Designing a minibinder against a nuclear transport factor 2 family protein

The target is a nuclear transport factor 2 family protein from Actinomycetota.

Target sequence: MSEELQRIEEEWAAAVAASDVQAAGRILADDFVLTSSGGVSEHMPRDEWLAALTALDTRSLECADVYARELGDVAVVRARLRWEATMGDRDLSGEYLVADVFQRDGGRWKAAWRISTRLP

Starting binder sequence: MSEEEKRRAFLELAARFAEEVRRQFMEKFGGRGISPRVLEEALEIVLPEAIEMIREAVERGATAEDIEATLV

The two are predicted to dock like this:
Amino acid sequence: MSEELQRIEEEWAAAVAASDVQAAGRILADDFVLTSSGGVSEHMPRDEWLAALTALDTRSLECADVYARELGDVAVVRARLRWEATMGDRDLSGEYLVADVFQRDGGRWKAAWRISTRLP
Amino acid sequence: MSEEEKRRAFLELAARFAEEVRRQFMEKFGGRGISPRVLEEALEIVLPEAIEMIREAVERGATAEDIEATLV
Repeated sequence: MSEELQRIEEEWAAAVAASDVQAAGRILADDFVLTSSGGVSEHMPRDEWLAALTALDTRSLECADVYARELGDVAVVRARLRWEATMGDRDLSGEYLVADVFQRDGGRWKAAWRISTRLP
Repeated sequence: MSEEEKRRAFLELAARFAEEVRRQFMEKFGGRGISPRVLEEALEIVLPEAIEMIREAVERGATAEDIEATLV
């Protein structure tokens, strides 16, 4: 198990909870995308995703059940997220599963892809 | 739609999503100097995880209409 990748997932969740665009941006690769399993072919690129953080009212985002597998310079991480958040009148609160693909570059893990699914 | 029709449509969505994940994974990571063996191993982890995430949603009662685009 990679304690480093577990800490990074926790740091990512904390950055979202604080609406800290700079902290989140340091975790993301330049070509990061988020892919939603429910919106077929919907891919949100890095800068659009970061801009969305300022429109969200996140009260908490907890990261649990982190499981990481390192494959040299690539890693795949699964986590469960519990998110308490609204955006305007939309309630986004609930449980989410994510699968994240990281690539190590220059000694740092950068998130290049998140695949996300909201649980009922 | 009947319950069975909704389940079949959802499982078909999961299969299509898995094919899209495979295609995009290779397009996104194939030109980064990562060995083909590492890419294959990573894909063998990502694909089952993507399918399992949809499977867990279905087990909790989700239908294709219930699954929404996510922001996290």

All structures and outcomes here are computed, and none is measured in an experiment.

Is the K28R/R32Q/M53L/A62G variant predicted to be the better binder? No, it is predicted to be worse than the start. In the binder's first helix, R28 keeps the lysine's salt bridge to target D31, but Q32 in the following loop gives up its own. In the second helix, L53 loses the methionine's contacts with target V98, A99 and I115, and in the tail G62 lets go of target P120. Any of these losses could contribute, and the starting design remains the current lead.

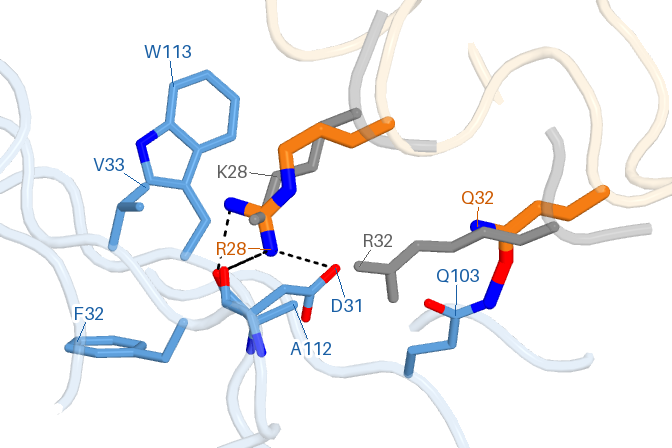
K28R and R32Q near target D31, Q103, A112 and W113, with old side chains in gray, new ones in orange and target residues in blue. Dashes in these pictures mark polar contacts in a single prediction; the text goes by what most predictions agree on, which may be fewer bonds.

Does E49L damage the interface? No, it is predicted to benefit binding. The glutamate in the binder's second helix forms a salt bridge with target R78. Leucine gives that up, but still lies against R78 and also reaches target A99. Nonpolar contact seems to be worth more here than the charge pair, perhaps because a partly buried carboxylate is costly to strip of water. This variant becomes the current lead.

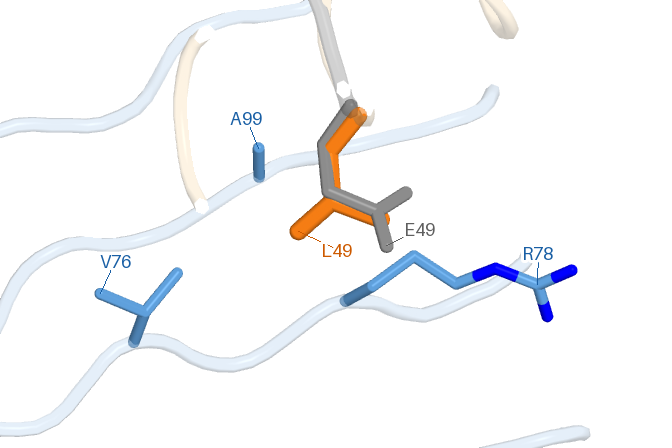
E49L beside target V76, R78 and A99.

Is predicted binding up, down or flat after F29L/V72L? Flat. At the end of the binder's first helix, L29 keeps target V101 but loses the ring's contacts with A112 and W113, and neighboring K28 loses its bonds to target D31. At the binder's C-terminus, L72 sits in the same hydrophobic pocket as valine, against target L61, L81, W83 and Y96. The mutations may offset each other or both matter little, and neither is kept.

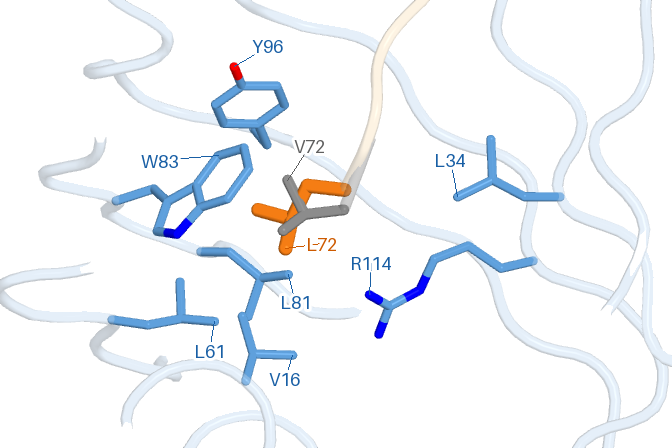
V72L among target L61, L81, W83, Y96 and R114.

Is R60K expected to enhance binding? No, predicted binding is essentially unaltered. At the end of the binder's second helix, arginine pairs with target E95 but also sits near the like charge of target R80. Lysine drops both interactions while still resting on target L119 and P120. The lost attraction and the relieved repulsion may cancel, and R60 stays.

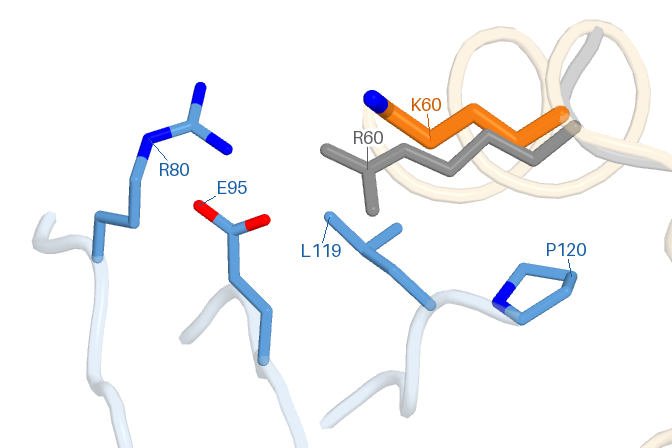
R60K near target R80, E95, L119 and P120.

Is the binder predicted to bind better with R60N? No, worse. Asparagine also leaves both charge interactions behind, but this shorter residue touches only target P120, and binder T70 loses contact with target R118. Since lysine is tolerated without the salt bridge, the likelier problem is the missing reach to target L119. The current lead stands.

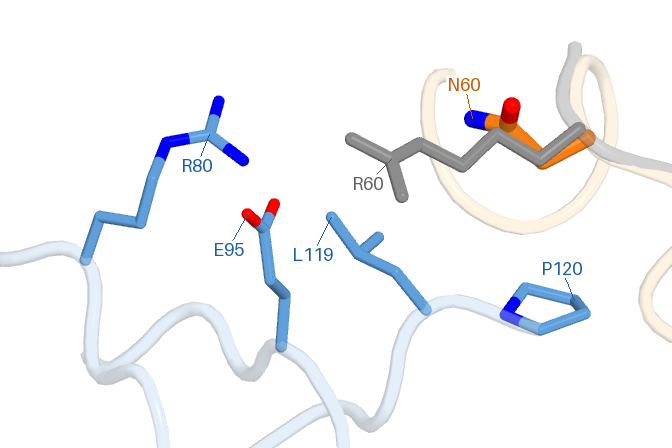
N60 from the R60N mutation, with target R80, E95, L119 and P120.

Does M53Q make a better predicted binder? Yes, it does. Methionine in the binder's second helix lies across the target strands that carry L97 to A99 and I115 to T117. Glutamine has a similar length and keeps part of that packing, while its amide forms hydrogen bonds to the backbone of target L97, A99 and I115 and to T117. It probably satisfies polar groups that methionine merely covers. M53Q joins E49L in the current lead.

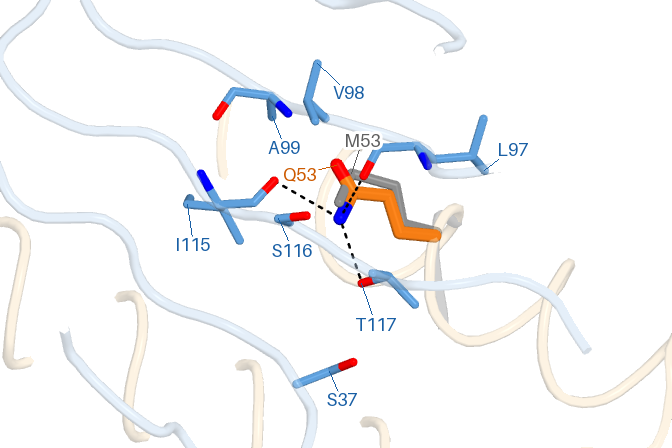
M53Q against target L97, V98, A99, I115 and T117.

Does V46A harm the interface? Yes, predicted binding suffers badly. Valine and alanine at this site in the binder's second helix both touch target V76, so the direct contacts do little to explain so large a drop. Elsewhere, binder L49 loses target A99 and binder F17 loses target S36, while other contacts appear. The branched valine may fill space that sets how the helices sit, and it is retained.

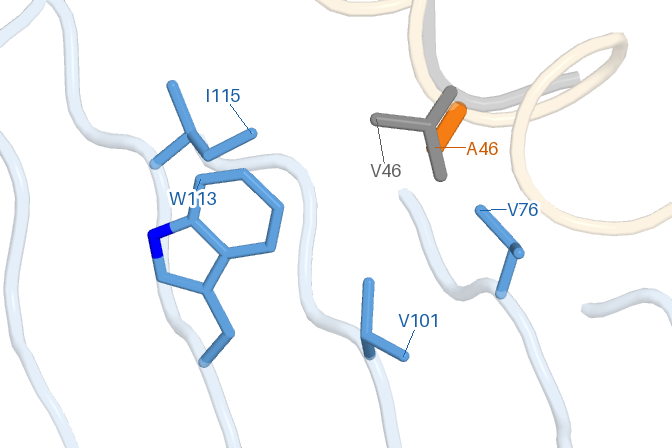
V46A near target V76, V101, W113 and I115.

Which way does predicted binding go after I67A/V72I: up, down or flat? Down. In the binder's tail, A67 still touches target G38, though with much less side chain. I72 stays in the terminal pocket, trading target L81 for V16, and binder K28 loses a hydrogen bond to the backbone of target A112. The cost cannot be assigned to either mutation, and both are dropped.

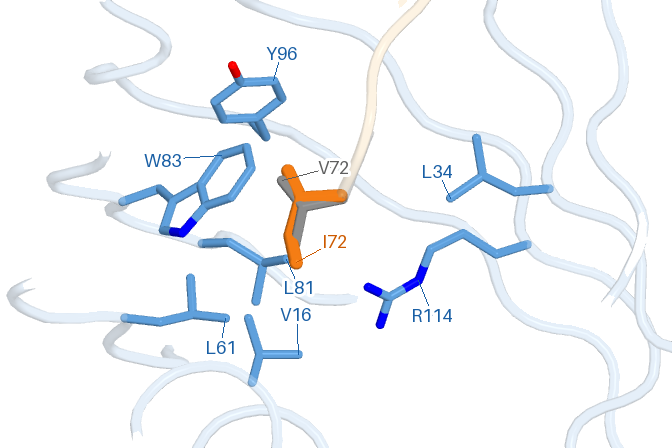
V72I among target V16, L61, L81, W83 and Y96.

Does F25L/E41V/Q53L/A69S enhance binding in the model? No, it greatly reduces it, and the binder can no longer be placed reliably on the target. In the current lead, binder F25 rests on target W113 and binder E41 on target L71, while A69 in the tail only grazes the surface. Leucine cannot make the side-chain hydrogen bonds of binder Q53, which makes it a plausible suspect, but the other mutations may contribute. None is carried forward.

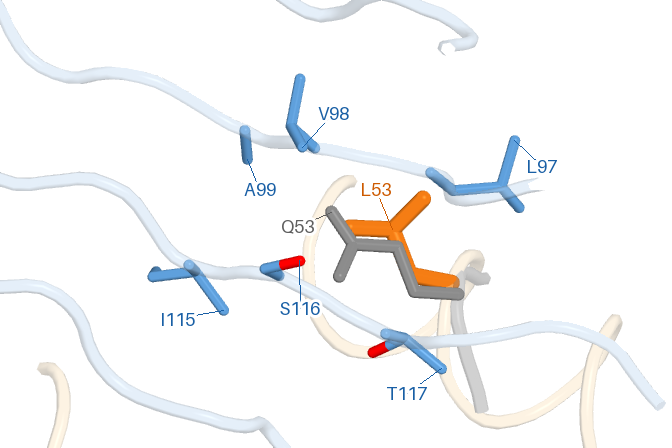
The Q53L site with target L97, V98, A99, I115 and T117.

Should the binder bind better with K28L/R60M/G61F/I67M? No, the prediction is far worse, with no trustworthy bound structure to inspect. The mutations remove the charges that pair binder K28 with target D31 and binder R60 with target E95, and alter the tail residue beside target G38. They also put a bulky ring in place of the glycine just after the second helix, which may hinder the turn into the tail. The cause remains unresolved, and the current lead is unchanged.

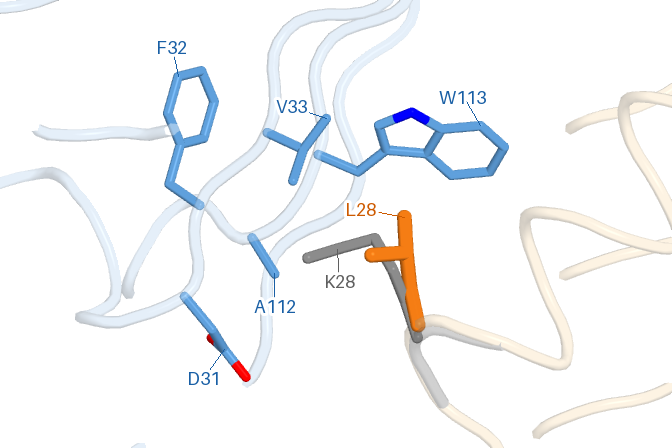
The K28L site with target D31, V33, A112 and W113.

Is the Q53Y variant predicted to be the stronger binder? No, weaker. Tyrosine touches target S37 and T117 but makes none of glutamine's hydrogen bonds, and binder E56 loses its salt bridge to target R80. The rigid ring seems a poor fit where a slim, flexible side chain can reach the target backbone. Q53 stays.

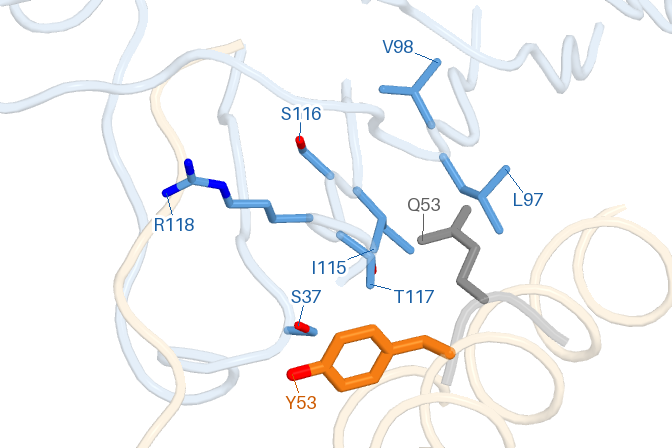
Q53Y near target S37, L97, I115 and T117.

Does R60W/T70M damage the interface? Yes, binding is predicted to suffer severely. T70 in the binder's tail normally nestles among target S36, Y96 and S116 to R118, with hydrogen bonds to S36 and S116. Neither M70 nor W60 holds a stable contact with the target, and binder F17 comes away from target S36, S37 and I115. This suggests a broad shift in the binding mode, which either larger residue could cause. Both are discarded.

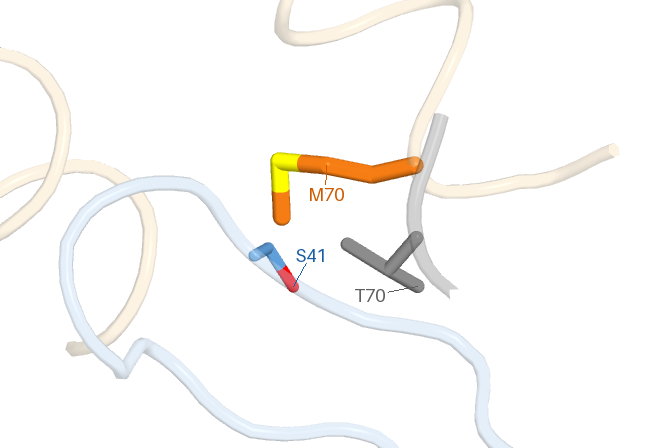
T70M near target S41, with the old binder laid onto the new pose.

After E20V/K28A/E41Q/V72I, is predicted binding up, down or flat? Up. In the binder's first helix, V20 gives up a hydrogen bond to target H43, and A28 loses all of lysine's contacts, including the salt bridge to target D31. Binder Q41 rests on target L71 as glutamate does, and I72 again trades target L81 for V16.

The contacts offer no clear reason for the gain, though they show that these polar links are dispensable in this combination. V72I appears in both a losing and a winning variant, so its own effect is uncertain. The whole set enters the current lead.

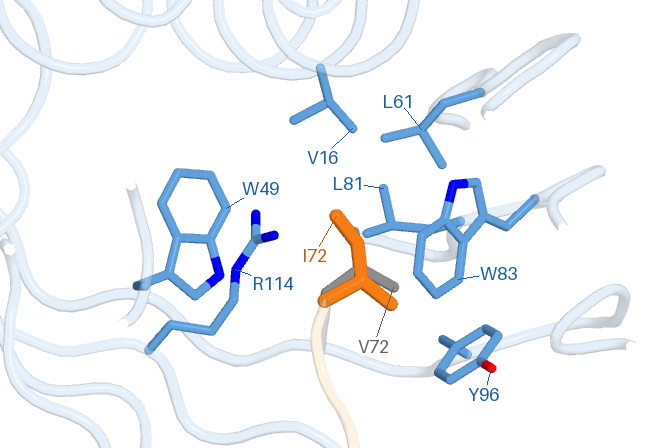
V72I in the pocket lined by target V16, L61, W83 and Y96.

Is L71K predicted to enhance binding? No, it leaves it about the same. Leucine in the binder's tail touches target M44 and M87, and its backbone bonds to target W49. Lysine loses M44 but keeps the rest, probably using its hydrocarbon stem against M87. The backbone hydrogen bond may matter more than the side chain, and the binder keeps L71.

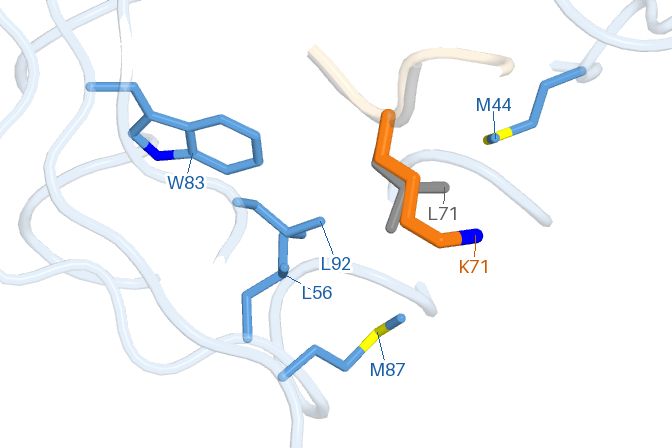
L71K near target M44, W83, M87 and L92.

Does the modelled binder bind better with A28I/A62L? Yes, better. Where alanine in the binder's first helix makes no lasting contact, I28 reaches the ring of target W113. In the tail, L62 meets target P120 with a larger side chain, and binder I67 gains contact with target S37. Added nonpolar packing is a reasonable explanation, although the separate shares are unknown. Both mutations join the current lead.

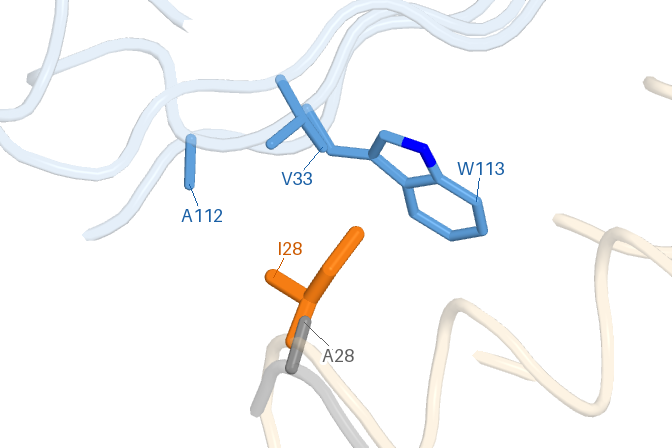
A28I beside target V33, A112 and W113.

Is the L71P variant predicted to be the better binder? No, it is comparable. Proline in the binder's tail keeps the backbone hydrogen bond to target W49 and the contact with M44, exchanging M87 for W83 and L92. Binder E68 and A69 gain bonds to target R90, while binder T70 loses its side-chain bond to target S116. These shifts appear to balance, so the mutation is not kept.

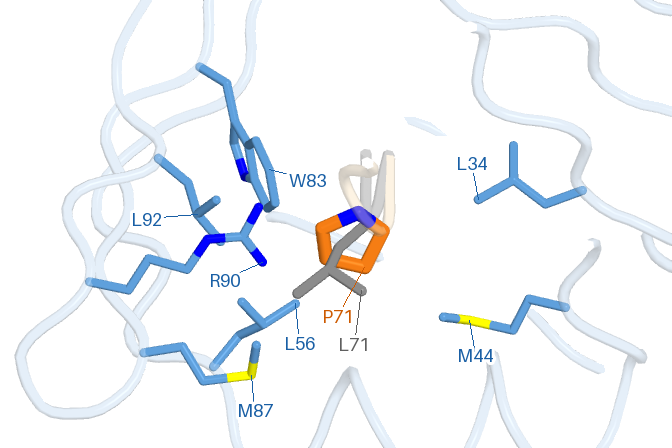
L71P among target M44, W83, M87, R90 and L92.

Does V46A hurt the interface of this current lead? Yes, predicted binding again falls sharply. Binder V46 now touches both target V76 and W113, and alanine reaches only V76. Binder L49 again loses target A99, and binder Q53 loses its packing on target I115 and a hydrogen bond to the T117 backbone. The repeated result suggests that valine helps seat the second helix, and it stays.

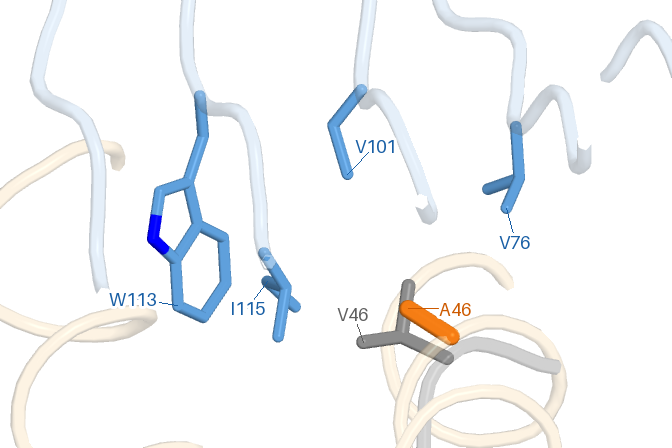
V46A with target V76, V101, W113 and I115 around it.

The best design overall carries E20V/K28I/E41Q/E49L/M53Q/A62L/V72I and is predicted to bind far better than the start, with a confidently modelled interface.

Final binder sequence: MSEEEKRRAFLELAARFAEVVRRQFMEIFGGRGISPRVLEQALEIVLPLAIEQIREAVERGLTAEDIEATLI

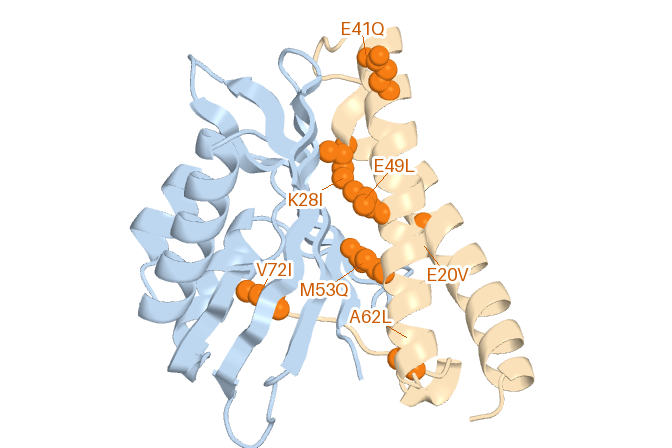
The whole final complex, with the target in pale blue, the binder in pale orange and side chains that differ from the start as orange spheres.

What does this target want from a binder? The predictions favor nonpolar cover for its strands. Binder F17, V21, F25, I28 and F29 together cover target V101, W113 and I115, while I45, V46 and L49 cover target V76, R78 and A99. Single mutations give the clearest preferences: valine over alanine at binder position 46, leucine over glutamate at 49, and glutamine, which can bond to the target backbone, over methionine or tyrosine at 53. Position 60 does best with a long side chain, arginine or lysine, that reaches target L119.

In the binder's tail, the favored design has T70 hydrogen-bonded to target S36 and S116, and an aliphatic residue at 72 in the pocket of target L61, W83 and Y96. Position 71 accepts leucine, lysine or proline, each keeping the backbone bond to target W49. The predictions argue against shrinking binder residues 46 or 60, placing a ring at 53, or enlarging 60 and 70 together. They give little reason to protect a salt bridge for its own sake, since those from binder positions 28, 49 and 60 can each be lost in a variant predicted to bind as well or better.